# Shaping a minibinder for an Imm1 family immunity protein

The target is an Imm1 family immunity protein from Actinomycetes, possibly a single domain of it. Its site combines a strand, the neighboring loops and one face of a helix.

Target sequence: MLGVITNGNRAMIMAMDEPGDPGQHAVDPGAEGEEGGYRLGNGQVDRYDNSETVPLHVALDVVRELIDHGRRPATVAWHDDRG

Starting binder, 94 residues: QRREPIEQEFELPPGSNALILRRRESVRPASIERRRDRLRIRFEPDATAEERSAIQRRDLRAWLEEQLRELEAEGDPAFDGLIRLIRALIEALA

Co-folded model of the target and the binder:
């Protein structure tokens, strides 16, 4: 499962192998600051450090790679949230 | 006889600026199901990667265009981020 939540500028991307698994999330090491506006389905609006999200165009590449090849692109760094 | 077709699901959860992609084994025959908030595509087990990509690009793009029209008609600024993502995906899948 891949989840993409956007604020229109960046995206939080989560990947889980099974339901309920903490999984992994994409990171942008060296990105500074934080942004809000990440609206969840329950009305909650989150904020994330920019190092824990990616630019919107990177999220498009992840989705496209999954559609075309069934895998995550090798060029995106991920943090293991299961640990 | 169990088959291992691949099912790809796309979801726009109501009230969110999110897109969810799920890929799993399906025990059901190949089919395409469309709902307002979900698109499901089940592939034959012998479909090639190229065939799966082409079907997903076409069907996902068409479904996203429908969702975009509905979101734009609602005009709720809370979904401007999602609209931006959807527009960019439609172009990327062209």
């Amino acid at each position: 499962m891949l989840g993409v939540i956007t604020n229109g500028n960046r995206a939080m991307i989560m990947a889980m192998d099974e339901p309920g698994d903490p999984g992994q999330h994409a990171v942008d090491p060296g990105a500074e600051g934080e942004e809000g506006g990440y609206r969840l389905g329950n009305g909650q609006v989150d904020r994330y450090d920019n190092s824990e999200t990616v630019p919107l165009h990177v999220a498009l590449d992840v989705v496209r790679e999954l559609i075309d090849h069934g895998r995550r692109p090798a060029t995106v760094a991920w943090h293991d949230d299961r640990g | 006889q169990r088959r291992e077709p691949i099912e790809q699901e796309f979801e726009l959860p109501p009230g969110s600026n999110a897109l969810i992609l799920r890929r799993r084994e399906s025990v059901r025959p190949a089919s395409i199901e469309r709902r307002r908030d979900r698109l499901r595509i089940r592939f034959e087990p012998d479909a090639t990667a190229e065939e799966r990509s082409a079907i997903q690009r076409r069907d996902l793009r068409a479904w996203l265009e429908e969702q975009l029209r509905e979101l734009e008609a609602e005009g709720d600024p809370a979904f401007d981020g999602l609209i931006r993502l959807i527009r960019a995906l439609i172009e990327a899948l062209a």

All structures and binding outcomes here are computed, not measured. Each mutant is compared with the parent, the best design so far, and its edits carry forward only if it becomes the new parent. Residues belong to the binder unless marked as the target's.

## The paired strand and its neighbors

Problem 1. Does changing Leu21 to Ser, Arg22 to His, Arg23 to Gln and Leu82 to Met weaken binding?

Solution. Yes, predicted binding falls sharply. In the parent, Leu21 shares backbone hydrogen bonding with target Leu2 and rests against it, while Arg22 lies against target Met1. The mutant cannot be placed reliably. Losing the leucine's hydrophobic contact may contribute, but no edit is isolated.

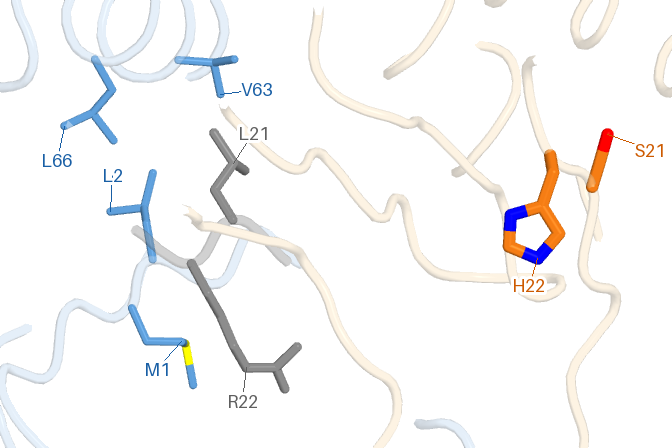
Leu21 to Ser and Arg22 to His on the parent's pose, with old side chains gray, new ones orange and target Met1, Leu2, Val63 and Leu66 blue. Each close-up shows one of several predicted models, with close polar atoms joined by dashes; the text goes by what most predictions agree on, which may be fewer bonds.

Problem 2. Is the binder improved by Ala18 to Gln, Arg22 to Glu, Arg23 to Phe and Ala88 to Val?

Solution. It appears not; modelled binding is much worse. Gln18 adds a hydrogen bond to the backbone of target Gly41, Phe23 reaches target Leu66 and Ile67, and positions 22 and 88 keep their partners. However, Ser53 and Gln56 lose their hydrogen bonds to target Asp68 and Ile67, which may outweigh the gains.

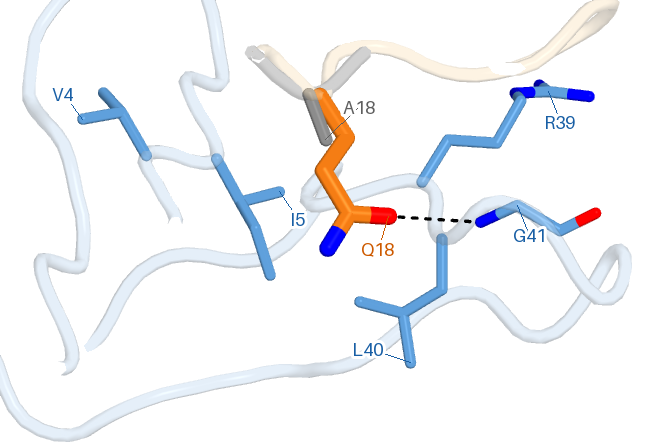
Ala18 to Gln near target Ile5, Leu40 and Gly41.

Problem 3. Would Pro14 to Ala, Leu21 to Arg, Arg22 to Leu and Arg57 to Glu help or hurt the interaction?

Solution. Hurt, badly, in the prediction, which yields no dependable complex. Arg21 would bring charge beside hydrophobic target Leu2, and Glu57 would replace a salt bridge to target Asp68 with two neighboring acids. Either could be costly.

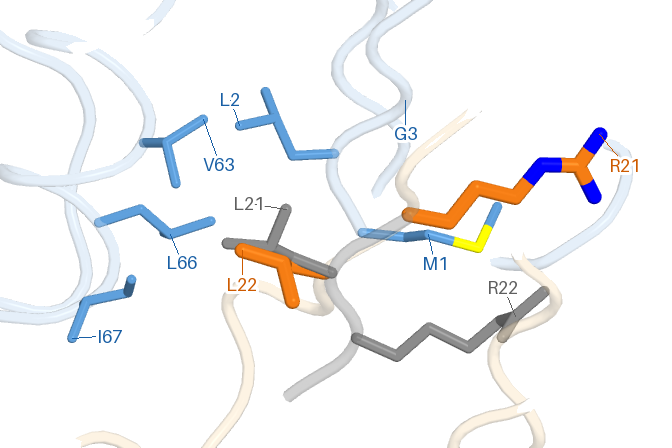
Leu21 to Arg and Arg22 to Leu near target Met1, Leu2 and Leu66.

Problem 4. Do Asn17 to His, Ala18 to Ile and Ser53 to Ala weaken binding?

Solution. Yes, the computed loss is large. Ile18 extends the contact with target Ile5 to target Leu40, but Ala53 cannot keep serine's hydrogen bond to target Asp68. His17 leans on target Arg39, giving up asparagine's backbone hydrogen bonds with target Thr6 and Arg39 and its fit against that threonine.

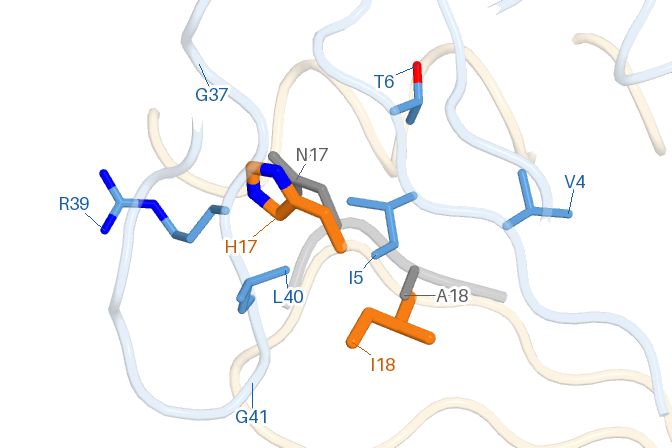
Asn17 to His and Ala18 to Ile near target Ile5, Thr6, Arg39 and Leu40.

Problem 5. Is the binder improved by Leu21 to Ile, Ala49 to Gln and Gln56 to Met?

Solution. Apparently not; predicted binding worsens greatly. Ile21 adds contact with target Val63 and Leu66, and Gln49 hydrogen-bonds to the backbone of target Asp68. Yet Met56 loses the hydrogen bond to target Ile67, and target Asp68 loses its bond from Ser53 and its salt bridge with Arg57. The new contacts may not repay these polar losses.

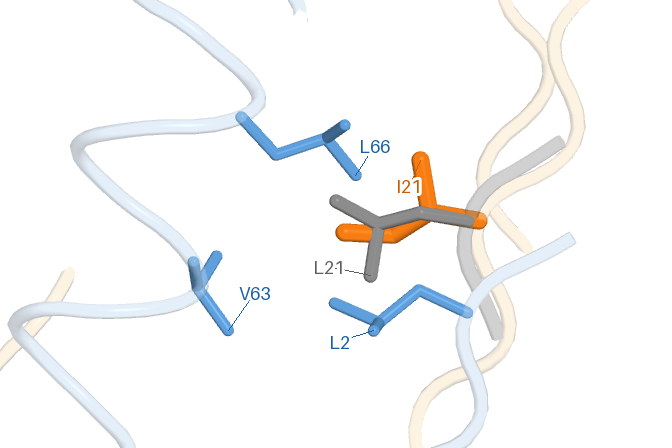
Leu21 to Ile beside target Leu2, Val63 and Leu66.

Problem 6. Would Ser16 to Lys, Ile20 to Arg, Leu82 to Gln and Ala88 to Ser help or hurt?

Solution. They are predicted to hurt severely, leaving the binder's position uncertain. In the parent, Ser16, Ile20 and Ala88 meet target Leu40, Met1 and Leu60, respectively. All three partners are hydrophobic, so charged or more polar replacements plausibly suit them poorly.

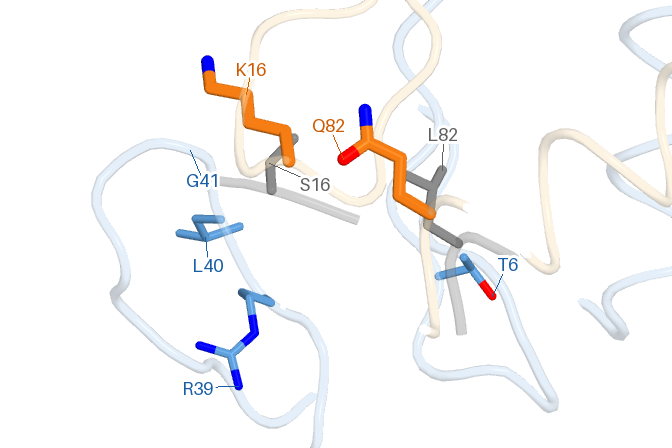
Ser16 to Lys and Leu82 to Gln near target Thr6, Arg39 and Leu40.

Problem 7. Does combining Asn17 to His, Ala18 to Ile and Leu21 to Ile weaken binding?

Solution. Yes, by a wide margin in the model. Both isoleucines broaden their contacts, Ile18 to target Gly3 and Ile21 to target Val63 and Leu66. But His17 again lacks the backbone bonds with target Thr6 and Arg39, and Ser53 loses its bond to target Asp68. The repetition casts suspicion on histidine without isolating it.

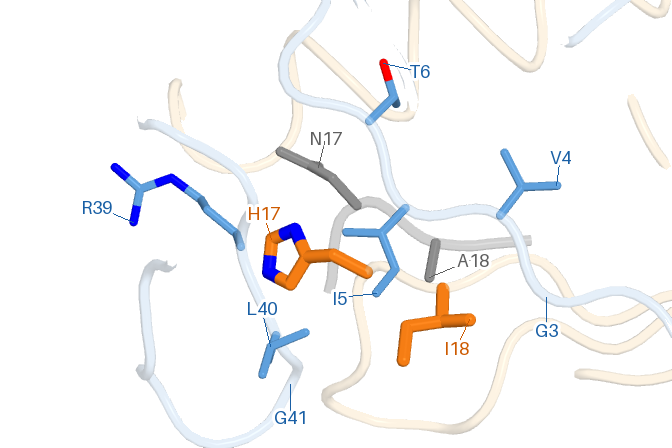
Asn17 to His and Ala18 to Ile near target Gly3, Ile5, Thr6 and Arg39.

## The helices and flanking loops

Problem 8. Is the binder improved by Arg22 to Tyr, Gly81 to Tyr and Leu89 to Val?

Solution. It seems not; computed binding is far weaker. Tyr22 stays against target Met1, and Tyr81 gains target Asn7 and Gly8. The shorter Val89 only grazes target Leu60, whereas leucine sits against both it and target Val63. Asn17 also shifts its packing from target Thr6 to target Arg39. Either loss could matter.

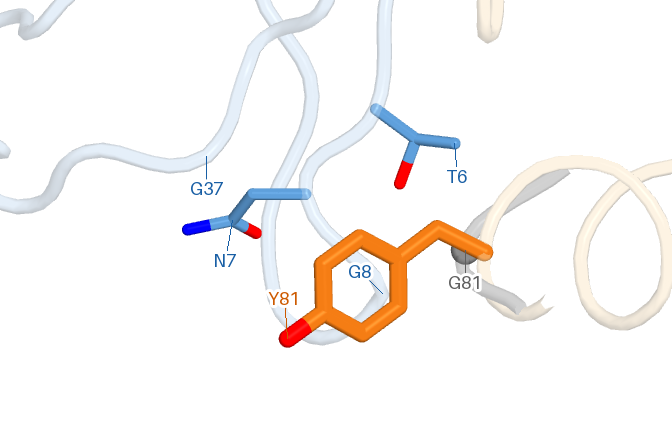
Gly81 to Tyr beside target Thr6, Asn7 and Gly8.

Problem 9. Would Leu21 to Arg, Asp37 to Thr and Leu60 to Phe help or hurt?

Solution. Hurt; the predicted drop is steep, and no trustworthy arrangement emerges. In the parent, Asp37 has no lasting target contact and Leu60 only brushes target Ile67. Arg21 is therefore the likeliest culprit, again putting charge beside target Leu2.

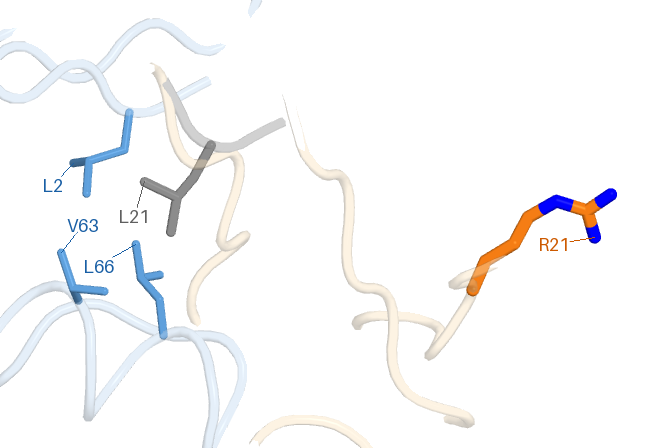
Leu21 to Arg, overlaid on the parent's pose, near target Leu2, Val63 and Leu66.

Problem 10. Do Ala18 to Val, Ser53 to Tyr and Ala92 to Tyr weaken binding?

Solution. Yes, much weaker binding is expected. Val18 still meets target Ile5, and Tyr92 lies against target Arg64 and Asp68, hydrogen-bonding to the latter. But Tyr53 loses touch with that aspartate, and Arg57 loses its salt bridge to it. Two large rings may disturb the fit around this acid.

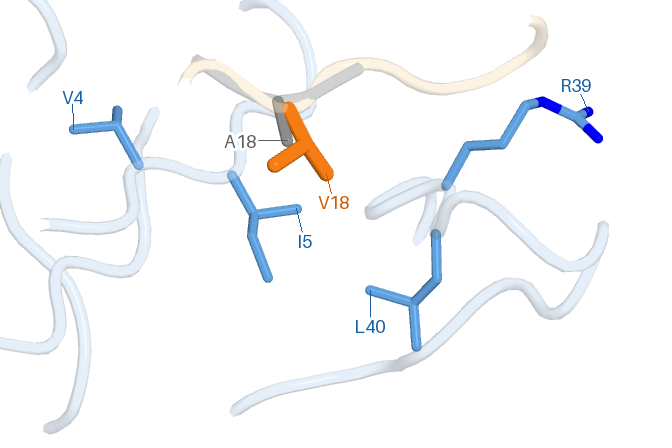
Ala18 to Val near target Val4, Ile5 and Leu40.

Problem 11. Is the binder improved by Pro14 to Leu, Ser16 to Met and Arg22 to Val?

Solution. It appears not; predicted binding worsens. Met16 keeps target Leu40 and adds target Gly41, Val22 keeps target Met1, and Leu14 finds no stable partner. Elsewhere, Gln56 loses its hydrogen bond to the backbone of target Ile67, a possible cause, since the edited contacts explain little.

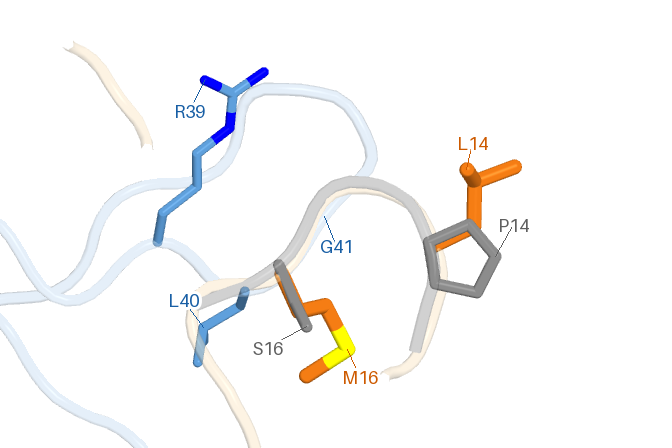
Ser16 to Met and Pro14 to Leu near target Arg39, Leu40 and Gly41.

Problem 12. Would Ala49 to Gln, Ser53 to Ala and Leu60 to Phe help or hurt?

Solution. Help, according to the prediction, and this mutant becomes the parent. Gln49 hydrogen-bonds to the backbone of target Ile67 and Asp68 and rests against target Asp68 and His69. A helix end exposes carbonyl groups, which a long amide side chain can reach. Ala53 gives up a hydrogen bond but stays against target Asp68, while the larger Phe60 settles on target Ile67. The edits share the credit.

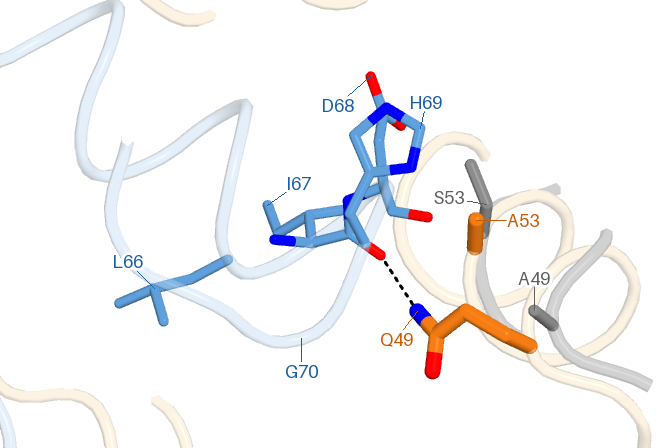
Ala49 to Gln and Ser53 to Ala beside target Ile67, Asp68 and His69.

## The junction of loop and strand

Problem 13. Does changing Asn17 to Asp, Leu21 to Arg, Arg57 to Leu and Ala78 to Glu weaken binding?

Solution. Yes, drastically in the model, with no reliable placement. Asp17 and Glu78 might in principle attract nearby target Arg39. However, Leu57 cannot form the salt bridge to target Asp68, and Arg21 probably suits target Leu2 as poorly as before.

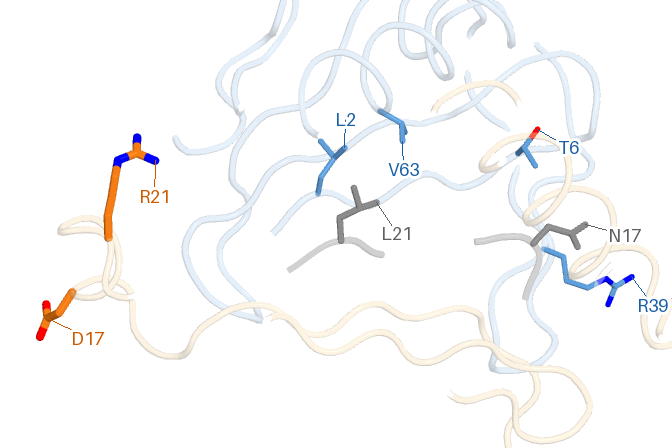
Asn17 to Asp and Leu21 to Arg, overlaid on the parent's pose, near target Leu2, Thr6 and Arg39.

Problem 14. Is the binder improved by Pro5 to Ala, Ala18 to Ile, Ala30 to Pro and Ile86 to Leu?

Solution. It appears so; predicted binding strengthens, and this mutant becomes the parent. Ile18 spans target Ile5 and Leu40, where alanine reaches only the former, and its branched hydrophobic side chain suits a strand. Leu93 also gains target Ile67. The other edits make no persistent target contact but could act through the fold. Ile18 earlier fares poorly alongside His17, which suggests that its companions matter.

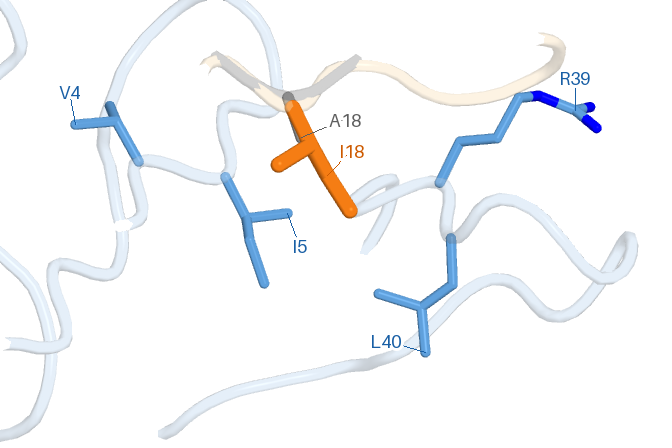
Ala18 to Ile beside target Ile5 and Leu40.

Problem 15. Would Phe10 to Trp, Asn17 to Tyr, Gln49 to Asn and Ala92 to Gln help or hurt?

Solution. They are predicted to hurt greatly, and the complex is left unresolved. Tyr17 may not reproduce asparagine's fit against target Thr6 and Arg39, and the shorter Asn49 may miss the backbone of target Ile67 and Asp68. Positions 10 and 92 make only glancing contact in the parent.

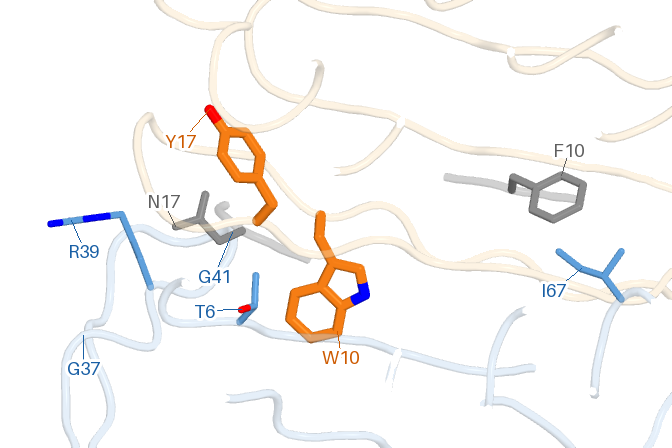
Asn17 to Tyr and Phe10 to Trp with target Thr6, Arg39 and Ile67.

Problem 16. Do Asn17 to Thr, Leu21 to Phe and Ala53 to Ser weaken binding?

Solution. Yes, computed binding is far poorer. Thr17 keeps the backbone bonds with target Thr6 and Arg39, even adding side-chain bonds, but no longer nestles against them. Phe21 keeps its backbone pairing but moves its packing from target Leu2 to target Leu66. Ser53 hardly reaches target Asp68, and Gln49 loses its bond to target Ile67. Backbone pairing alone seems insufficient.

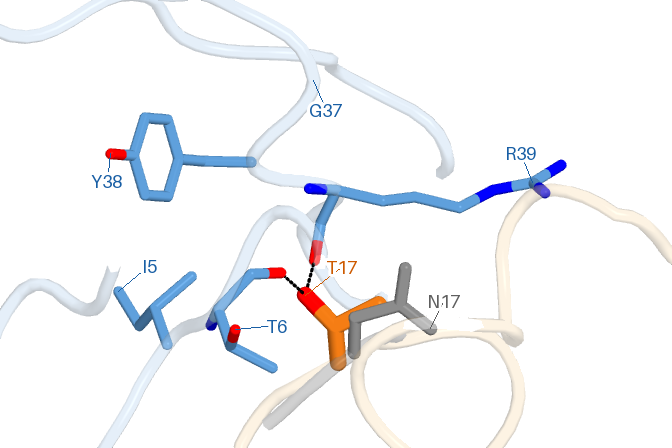
Asn17 to Thr near target Thr6, Tyr38 and Arg39.

Problem 17. Is the binder improved by Asn17 to Met, Arg22 to Gln, Arg57 to Ser and Ala92 to Pro?

Solution. Apparently not; predicted binding falls heavily, with no dependable structure to inspect. Met17 may upset the fit at target Thr6 and Arg39, Ser57 cannot form a salt bridge with target Asp68, and Pro92 could distort its own helix.

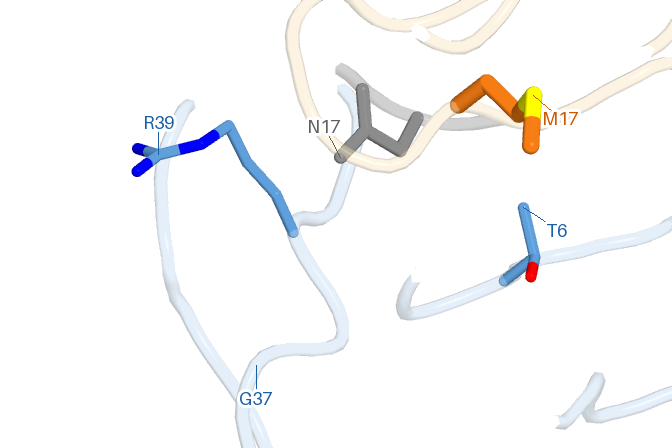
Asn17 to Met near target Thr6, Gly37 and Arg39.

Problem 18. Would Gly15 to Ser, Asn17 to Tyr and Gly81 to Ala help or hurt?

Solution. Hurt; the modelled loss is large and the binder's placement uncertain. In the parent, Gly15 skims target Arg39 through Gly41, and Gly81 skims target Thr6 through Gly8. Added side chains might crowd these spots, though replacing Asn17 is again a plausible cause.

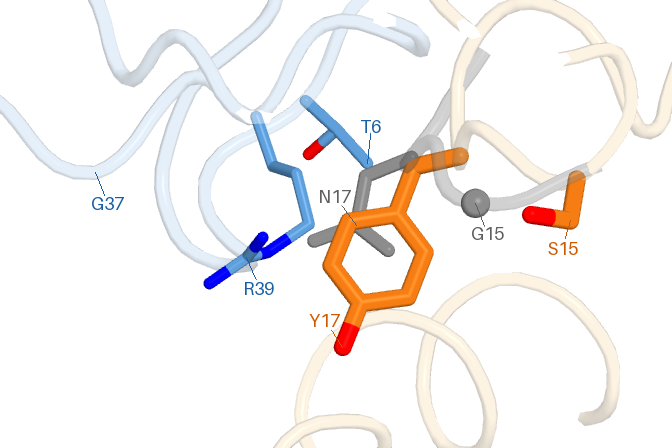
Asn17 to Tyr and Gly15 to Ser, overlaid on the parent's pose, near target Thr6, Gly37 and Arg39.

## The whole interface

The best design is the mutant of Problem 14, predicted to bind far better than the start. It carries Ala49 to Gln, Ser53 to Ala and Leu60 to Phe, followed by Pro5 to Ala, Ala18 to Ile, Ala30 to Pro and Ile86 to Leu.

Final sequence: QRREAIEQEFELPPGSNILILRRRESVRPPSIERRRDRLRIRFEPDATQEERAAIQRRDFRAWLEEQLRELEAEGDPAFDGLIRLLRALIEALA

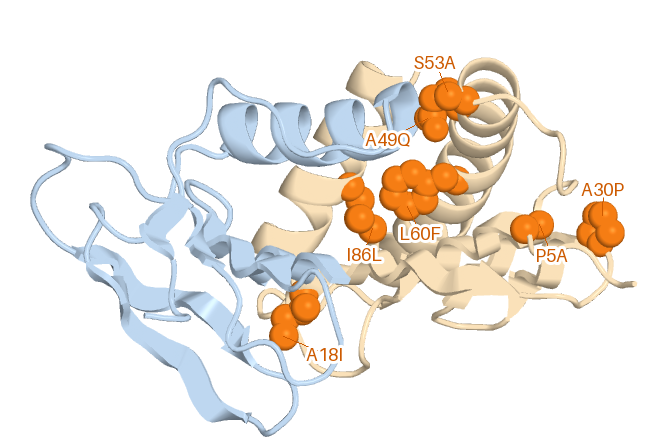
The final complex, with the target pale blue, the binder pale orange and side chains that differ from the start as orange spheres.

The predictions favor a binder whose backbone pairs with the target's: Asn17 with target Thr6 and Arg39, Leu19 with target Val4, and Leu21 with target Leu2. Hydrophobic side chains accompany this pairing, with Ile18 against target Ile5 and Leu40, and Ile20 against target Met1.

Along the target helix, they favor nonpolar cover: Ala88 and Leu89 around target Leu60 and Val63, and Phe60 and Leu93 on target Ile67. At its end, they favor glutamines at 49 and 56 bonding to the target backbone, a small residue at 53, and Arg57 paired with target Asp68.

They disfavor replacing Asn17 or Leu21, placing charge against hydrophobic partners, and gaining contact at the expense of the polar network at the helix end. Every mutant combines several edits, so these preferences for individual positions remain inferences.